# Substitutions in a nanobody against a DUF433 protein

The target was a DUF433 domain-containing protein from Acidobacteriota.

Target sequence: MAQRKPSIKTKRGNPSTHEMVREIYEGKVYEYYPLGEYVVAARGVCGGRPTPKYTRMDARWVIGYLKLGRTAEDLAAAHGVPVEAIHEVVKLQSAYDYEKSYV

Starting nanobody, numbered sequentially: EVQLVESGGGLVQAGGSLGLSCSASGLTSIIYTMGWYRQAPGKQREFVARIVFYLGPEYADTVKGRFTISRDNAKNTVYLQMNSLKPEDTAVYYCSSLDVSPRRYWGQGTLVTVSS

Backbone model:
Amino acid sequence: MAQRKPSIKTKRGNPSTHEMVREIYEGKVYEYYPLGEYVVAARGVCGGRPTPKYTRMDARWVIGYLKLGRTAEDLAAAHGVPVEAIHEVVKLQSAYDYEKSYV
Amino acid sequence: EVQLVESGGGLVQAGGSLGLSCSASGLTSIIYTMGWYRQAPGKQREFVARIVFYLGPEYADTVKGRFTISRDNAKNTVYLQMNSLKPEDTAVYYCSSLDVSPRRYWGQGTLVTVSS
């Protein structure tokens, strides 16, 4: 039987204890805290900064390319992620920008 | 309902130390940031410190080196250790958090008074 591909969707973490989700990915432990349906803060990845699950696509890098005129669709296709993951990166950046302003 | 409850405020002599805490309850989403703001009489509220869950702490320039923010993930609680306090640190200190929704929450505030 063909093996199932790992789901790129996140699993619910425990917000009251901030426990990371643990999975086995490519024979190794992959631990992450979900930040959305597709975006995570993964142990040992980009210093814990937001990335689409199973990638090293730093959110700051993603935002930079979008500002330079790359489309979310092109970035998603180039990196093998759903476009929704790119949209989640943008949403997280907006939440950060909101936090940096006086709310 | 989400509630933020501050504690630890009080009166302290200049040069002294004081620790504040803020506990979050009723959470339905993951907390993205927790932090502290303060408002002195007759002044606008100002940022003091925050901790983004997956990043390190950030501080206002006026408190760097004197204040330390930390978190206890098991208790969903953030702490502010205030050292080398000055009379200009006198203010009501407010806990605030932002969840990943995003939604922002505020505590009721705790008064810190630093006397000469």
């Amino acid at each position: 039987m063909a093996q199932r591909k790992p789901s790129i969707k996140t699993k619910r973490g425990n917000p009251s204890t901030h426990e990371m989700v643990r999975e086995i990915y490519e024979g190794k432990v992959y631990e992450y805290y979900p930040l959305g349906e597709y975006v995570v803060a993964a142990r040992g990845v980009c210093g814990g900064r937001p990335t689409p699950k199973y990638t090293r696509m730093d959110a700051r890098w993603v935002i930079g390319y979008l500002k330079l005129g790359r489309t979310a669709e092109d970035l998603a296709a180039a990196h093998g992620v759903p476009v929704e993951a790119i949209h989640e990166v943008v949403k997280l950046q907006s939440a950060y920008d909101y936090e940096k302003s006086y709310v | 309902e989400v509630q933020l409850v501050e504690s630890g405020g009080g009166l302290v002599q200049a040069g002294g130390s004081l620790g504040l805490s803020c506990s979050a309850s009723g959470l339905t989403s993951i907390i993205y940031t927790m932090g502290w703001y303060r408002q002195a009489p007759g002044k606008q509220r100002e940022f003091v410190a925050r901790i983004v869950f997956y990043l390190g702490p950030e501080y206002a320039d006026t408190v760097k080196g004197r204040f330390t923010i930390s978190r206890d993930n098991a208790k969903n609680t953030v702490y502010l250790q205030m050292n080398s306090l000055k009379p200009e640190d006198t203010a009501v200190y407010y806990c605030s958090s932002l969840d990943v929704s995003p939604r922002r929450y505020w505590g009721q505030g705790t008064l810190v008074t630093v006397s000469s």

All structures and binding effects described here were computed, and none was measured.

(1) The first candidate combined p.Tyr32Asn and p.Thr33Val in CDR1 with p.Phe53Tyr in CDR2. In the starting nanobody, the initial reference, Tyr32 lay against target Tyr96, Thr33 hydrogen-bonded to target Glu99, and Phe53 met target His18 and Tyr33. Computed binding went down, and no reliable pose emerged. Valine's lack of a hydroxyl for Glu99 may have contributed.

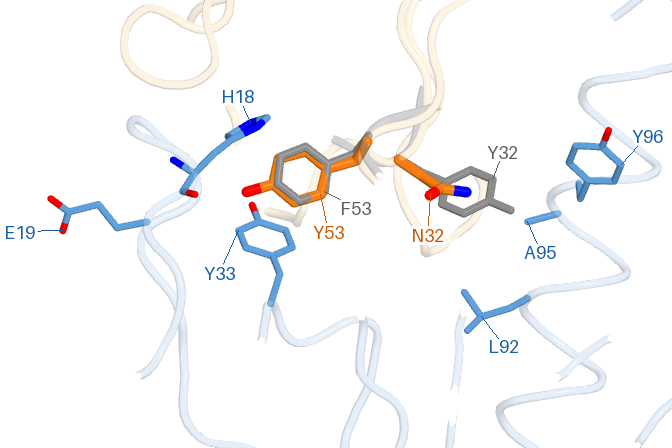
Substitutions p.Phe53Tyr and p.Tyr32Asn on the reference pose, with old side chains gray, new ones orange, and target residues, including His18, Tyr33 and Tyr96, blue. Only one of the repeated predictions is pictured each time, with dashes for its possible hydrogen bonds; the description keeps to bonds found in a majority of the models.

(2) Next, p.Tyr32His, p.Tyr54Thr and p.Ser101Ile changed one residue in each CDR. The tyrosines had touched target Tyr96 and Ala41, respectively, and the serine's backbone had hydrogen-bonded to target Lys91. The candidate was a poorer predicted binder. Its placement was too uncertain to show which change mattered.

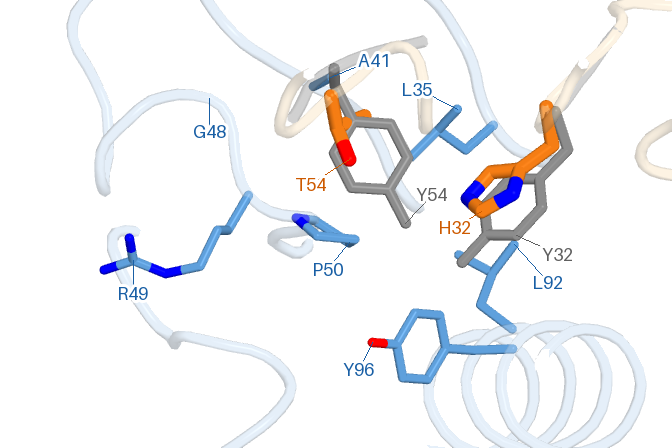
Substitutions p.Tyr54Thr and p.Tyr32His on the reference pose, near target Ala41 and Tyr96.

(3) Substitution p.Ile30Gly removed a side chain resting on target Pro15, Tyr33 and Pro34, while p.Tyr32Phe and p.Phe53Tyr altered the rings beside target Tyr96 and His18. Predicted binding was about the same. Gly30 had no stable partner, Phe32 met target Leu92, Ala95 and Tyr96, and Tyr53 met target Leu35, so packing gains may have offset losses. The changes were not kept.

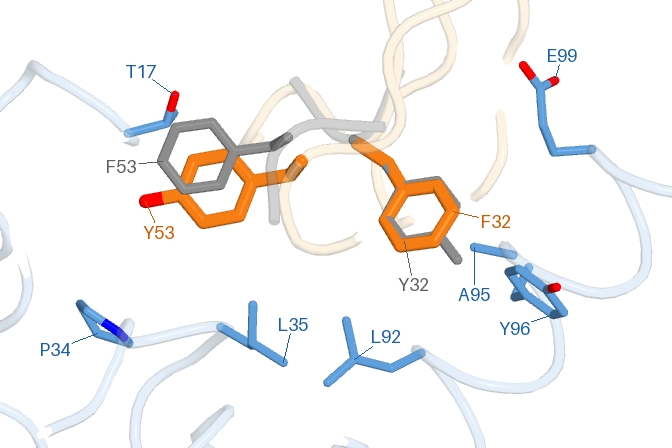
Substitutions p.Phe53Tyr and p.Tyr32Phe in the candidate's pose, with target Leu35, Leu92 and Tyr96.

(4) In CDR1, p.Leu27Ile reshaped a side chain that grazed target Pro15. Computed binding held level, and the reference stood. Ile27 settled against target Pro15 and Ser16 while binder Ile30 lost Pro15, apparently an even exchange.

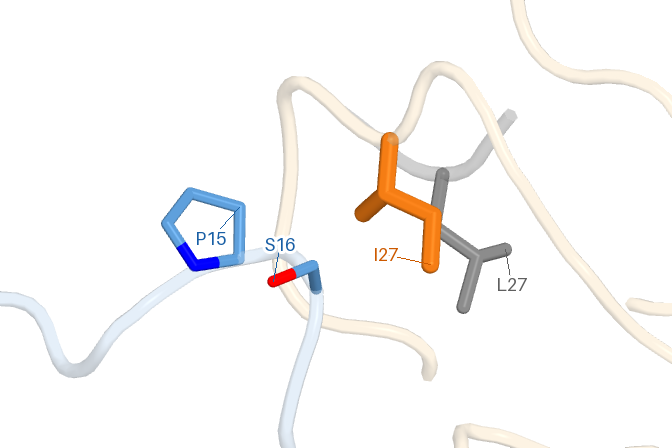
Substitution p.Leu27Ile beside target Pro15 and Ser16.

(5) In CDR2, p.Arg50Tyr replaced an arginine that formed a salt bridge with target Glu99 and hydrogen-bonded to its backbone, although it lay near the like charge of target Lys100. The substitution was predicted to impair binding. No dependable pose resulted, but pairing with Glu99 probably outweighed any repulsion from the lysine.

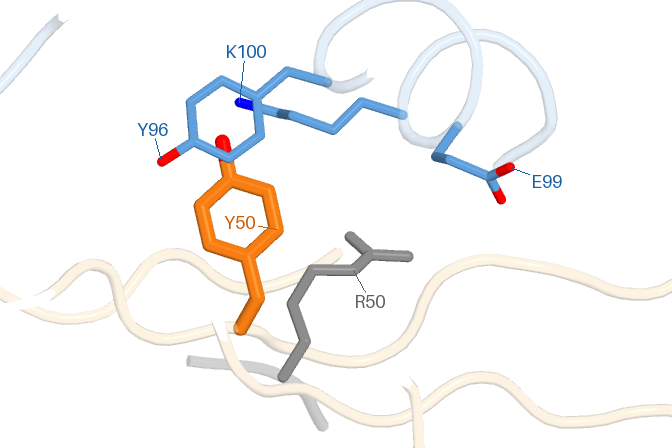
Substitution p.Arg50Tyr with target Tyr96, Glu99 and Lys100.

(6) This candidate joined p.Ile30Val, p.Leu55Phe and p.Glu58Arg. Binder Ile30 had contacted target Pro15, Tyr33 and Pro34, Leu55 had brushed target Arg49, and Glu58 had formed a salt bridge with target Lys100. The combination was computed to be unfavorable, and its pose was unresolved. Placing another positive charge near Lys100 was one plausible cause.

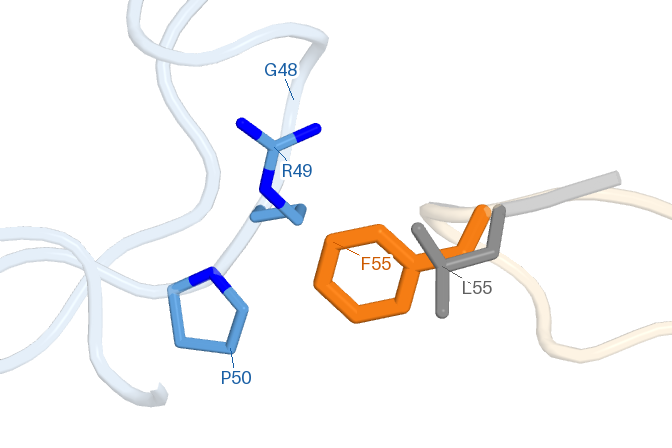
Substitution p.Leu55Phe on the reference pose, near target Gly48, Arg49 and Pro50.

(7) On its own, p.Glu58Tyr exchanged the CDR2 partner of target Lys100 for a neutral ring. The candidate was predicted to bind more weakly. Without a trustworthy pose, the effect of the lost charge could not be separated from that of the ring, which may have fitted poorly.

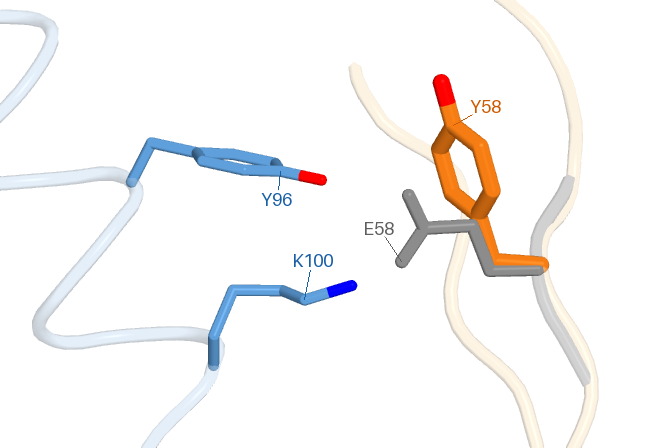
Substitution p.Glu58Tyr on the reference pose, with target Tyr96 and Lys100.

(8) In CDR3, p.Leu98Ile moved the branch point of a side chain lying against target Ala95 and Tyr98. Computed binding went down, with no clear placement. Since both residues are similarly hydrophobic, the fit against this target helix likely depended on shape.

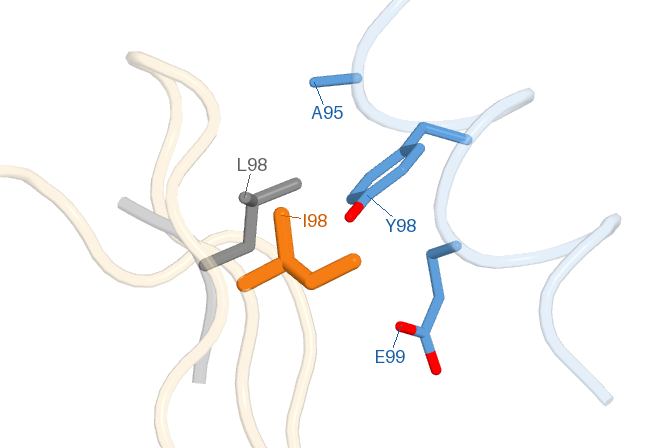
Substitution p.Leu98Ile beside target Ala95, Tyr98 and Glu99.

(9) With p.Glu58Gln, the acid paired with target Lys100 became an amide of similar size. Predicted binding was essentially unchanged, and glutamate was retained. Gln58 made no lasting target contact, suggesting that the salt bridge was dispensable and that tyrosine's difficulty had been its bulk or shape.

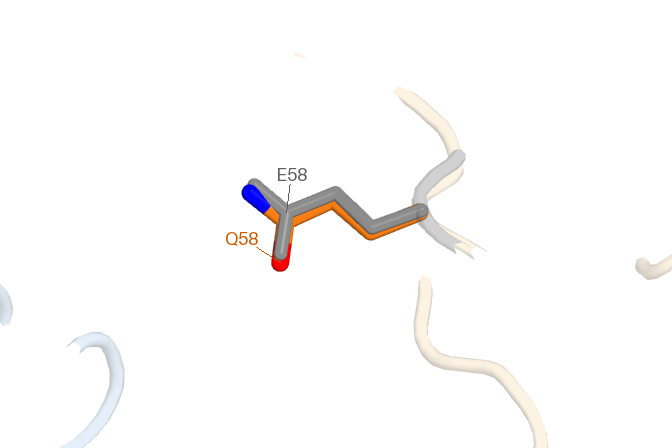
Substitution p.Glu58Gln in the candidate's pose, with no target residue close enough to draw.

(10) Three CDR2 substitutions came together: p.Arg50Tyr, p.Phe53Gln and p.Tyr54Thr. The arginine had engaged target Glu99, the phenylalanine target His18 and Tyr33, and the tyrosine target Ala41. The result was a poorer predicted binder that could not be placed reliably. Replacing Arg50 had been unfavorable alone, so the cost of losing the two rings remained unknown.

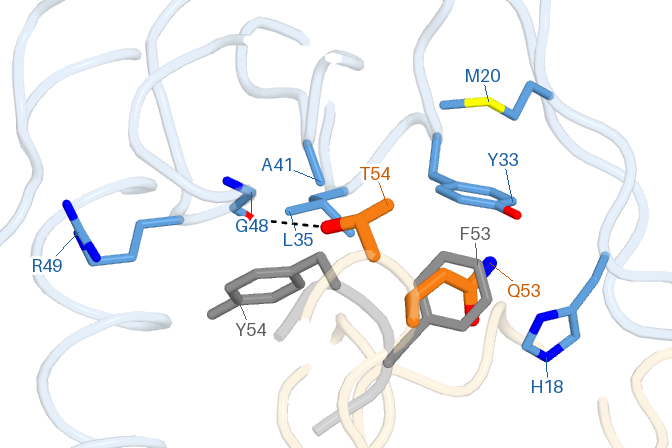
Substitutions p.Tyr54Thr and p.Phe53Gln near target His18, Tyr33 and Ala41.

(11) Tested singly, p.Leu55Phe enlarged the CDR2 residue that skimmed target Arg49. Computed binding hardly moved, and leucine stayed. Phe55 reached target Pro50 and Tyr96, and binder Leu27 closed on target Pro15, but this extra packing brought no evident benefit.

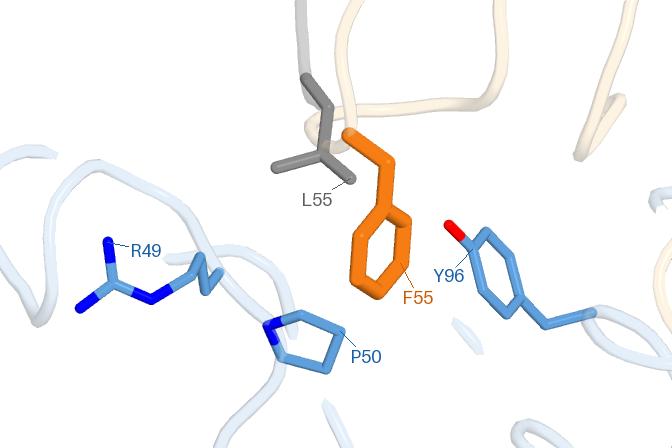
Substitution p.Leu55Phe with target Arg49, Pro50 and Tyr96.

(12) Substitutions p.Tyr32Val, p.Val52Ile and p.Pro102Lys spanned the three CDRs. Binder Tyr32 had touched target Tyr96, Val52 had lacked a consistent partner, and Pro102 had rested on target Ala95. The candidate was predicted to bind far more tightly and became the reference. Val32 kept the Tyr96 contact, and Ile52 reached target Tyr96, Glu99 and Lys100. Lys102 hydrogen-bonded to target Ser94 and lay along target Ala95 and Tyr98. Binder Phe53 and Val100 also gained target Leu35 and Lys91, respectively. The longer side chains at 52 and 102 may have covered the helical surface more fully, although no substitution was isolated.

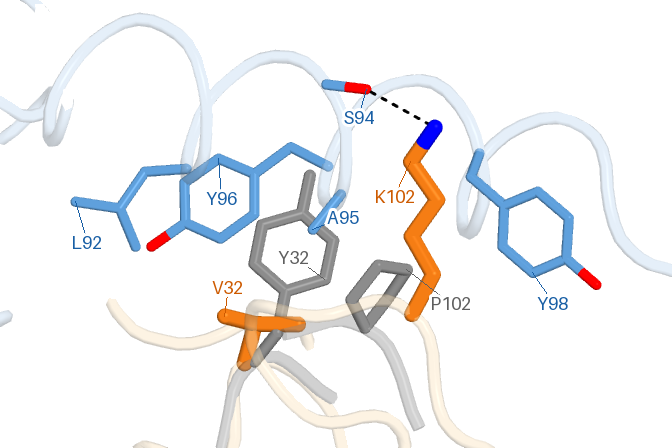
Substitutions p.Pro102Lys and p.Tyr32Val in the candidate's pose, with target Ser94, Ala95, Tyr96 and Tyr98.

(13) Within CDR1, p.Leu27Ile, p.Ser29Thr and p.Thr33Asn changed residues that respectively touched target Ser16, grazed target Pro15 and hydrogen-bonded to target Glu99. The set was computed to be neutral and was not adopted. Ile27 only brushed target Asn14 and Thr17, and Thr29 had no regular contact. Asn33 preserved the bond to Glu99, its amide apparently standing in for the hydroxyl.

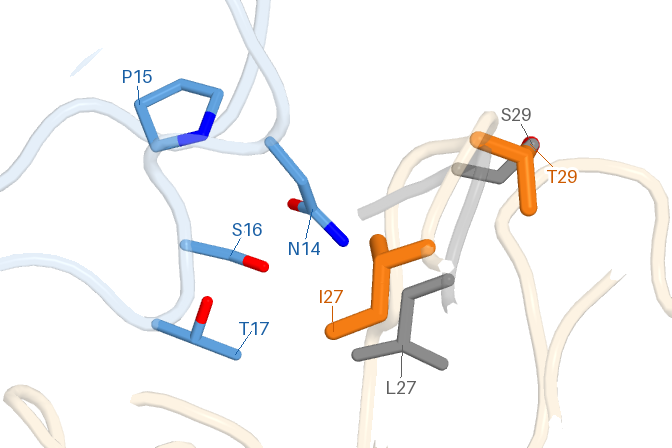
Substitutions p.Leu27Ile and p.Ser29Thr beside target Asn14 through Thr17.

(14) In CDR3, p.Arg104Trp replaced an arginine that formed a salt bridge with target Glu99 and leaned on target Tyr102. Computed binding went down sharply. Trp104 contacted target Tyr98, Glu99 and Tyr102, but binder Arg50 lost its hydrogen bonds to the backbone of the latter two, and Phe53 left target Leu35. Aromatic packing seemingly could not replace the charged network around Glu99.

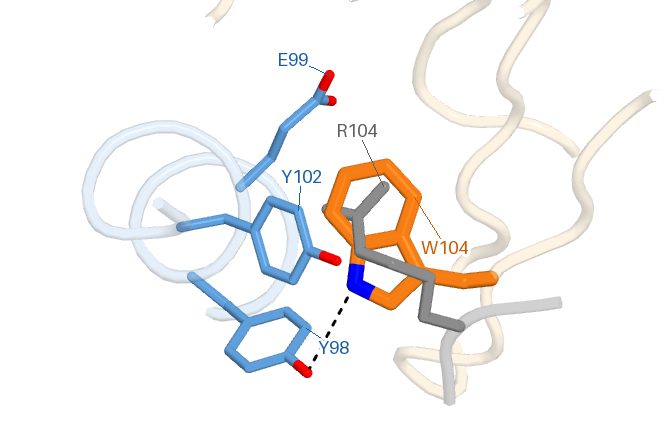
Substitution p.Arg104Trp with target Tyr98, Glu99 and Tyr102.

(15) This candidate carried p.Leu27Tyr, p.Thr33Lys and p.Glu58Gln. In the reference, Leu27 met target Ser16, Thr33 hydrogen-bonded to target Glu99, and Glu58 only grazed target Lys100. Together they were predicted to impair binding. Tyr27 and Gln58 made marginal contacts, while Lys33 formed a salt bridge with Glu99 and bonded to the backbone of target Tyr96 and Tyr98. Binder Arg50, however, again lost its bonds to the target backbone, so the lysine may have competed with it.

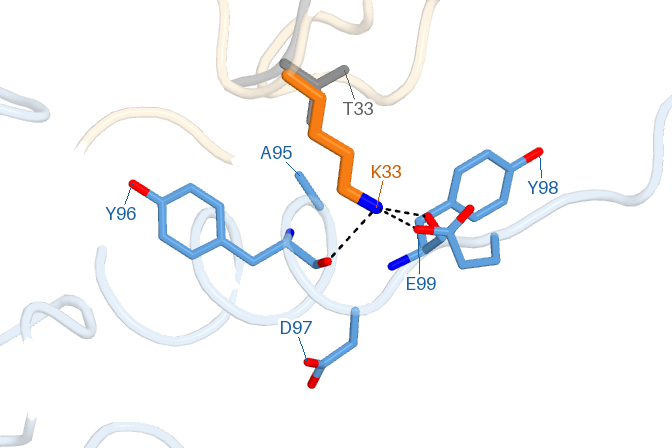
Substitution p.Thr33Lys near target Tyr96, Tyr98 and Glu99.

(16) In CDR2, p.Gly56Pro replaced a residue with no persistent target contact. Computed binding went up, and this candidate became the reference. Pro56 had no steady partner either, but binder Phe53 exchanged target His18 for Pro50 and Leu92. Binder Arg50 lost its bond to the backbone of target Tyr102 and came near target Lys100. Proline restricts the backbone and may have held the loop in a shape suited to hydrophobic packing.

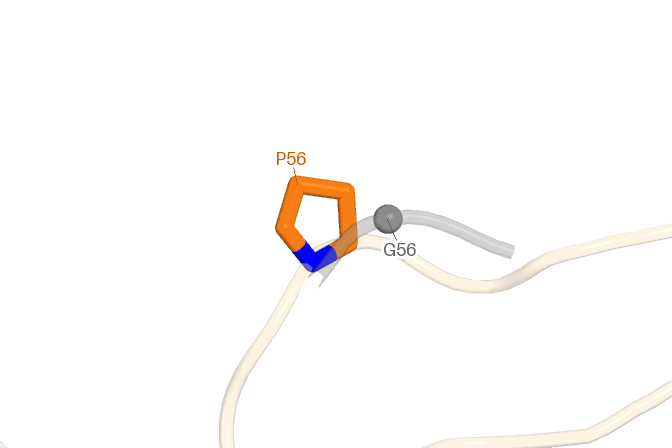
Substitution p.Gly56Pro, with no target residue close enough to draw.

(17) Nearby, p.Tyr54Val removed a ring lying against target Tyr33 and Leu35. The candidate was a comparable predicted binder and was not carried forward. Val54 met target His18 and Tyr33, while framework Ala74 touched target Glu19 and Asn76 hydrogen-bonded to target Ser16, perhaps compensating for the smaller side chain.

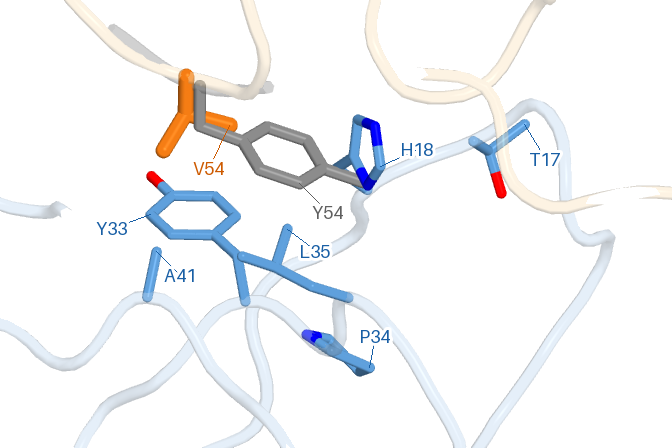
Substitution p.Tyr54Val with target His18, Tyr33 and Leu35.

The best design was candidate 16, carrying p.Tyr32Val, p.Val52Ile, p.Gly56Pro and p.Pro102Lys. It was predicted to bind far more tightly than the starting nanobody, with moderate confidence in the modelled interface.

Final sequence: EVQLVESGGGLVQAGGSLGLSCSASGLTSIIVTMGWYRQAPGKQREFVARIIFYLPPEYADTVKGRFTISRDNAKNTVYLQMNSLKPEDTAVYYCSSLDVSKRRYWGQGTLVTVSS

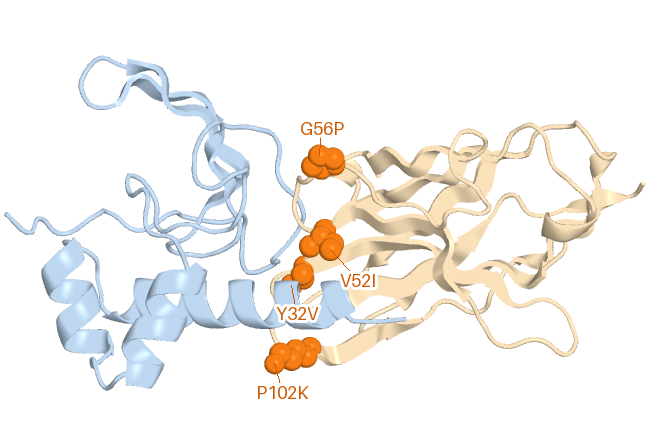
The final complex, with the target pale blue, the binder pale orange and the substituted side chains as orange spheres.

The predictions favored a binder that flanked target Glu99 with arginines at 50 and 104 and a small polar residue at 33. Along the target's helical surface from Lys91 to Lys100, they favored binder Leu98 and, as a group, Val32, Ile52 and Lys102. In CDR2 they preferred proline at 56, with Phe53 against target Leu35, Pro50, Leu92 and Tyr96. Binder positions 27, 54, 55 and 58 each tolerated a substitution without gain. The changes to avoid were aromatic replacements for either arginine, tyrosine at 58, isoleucine at 98 and, less certainly, lysine at 33.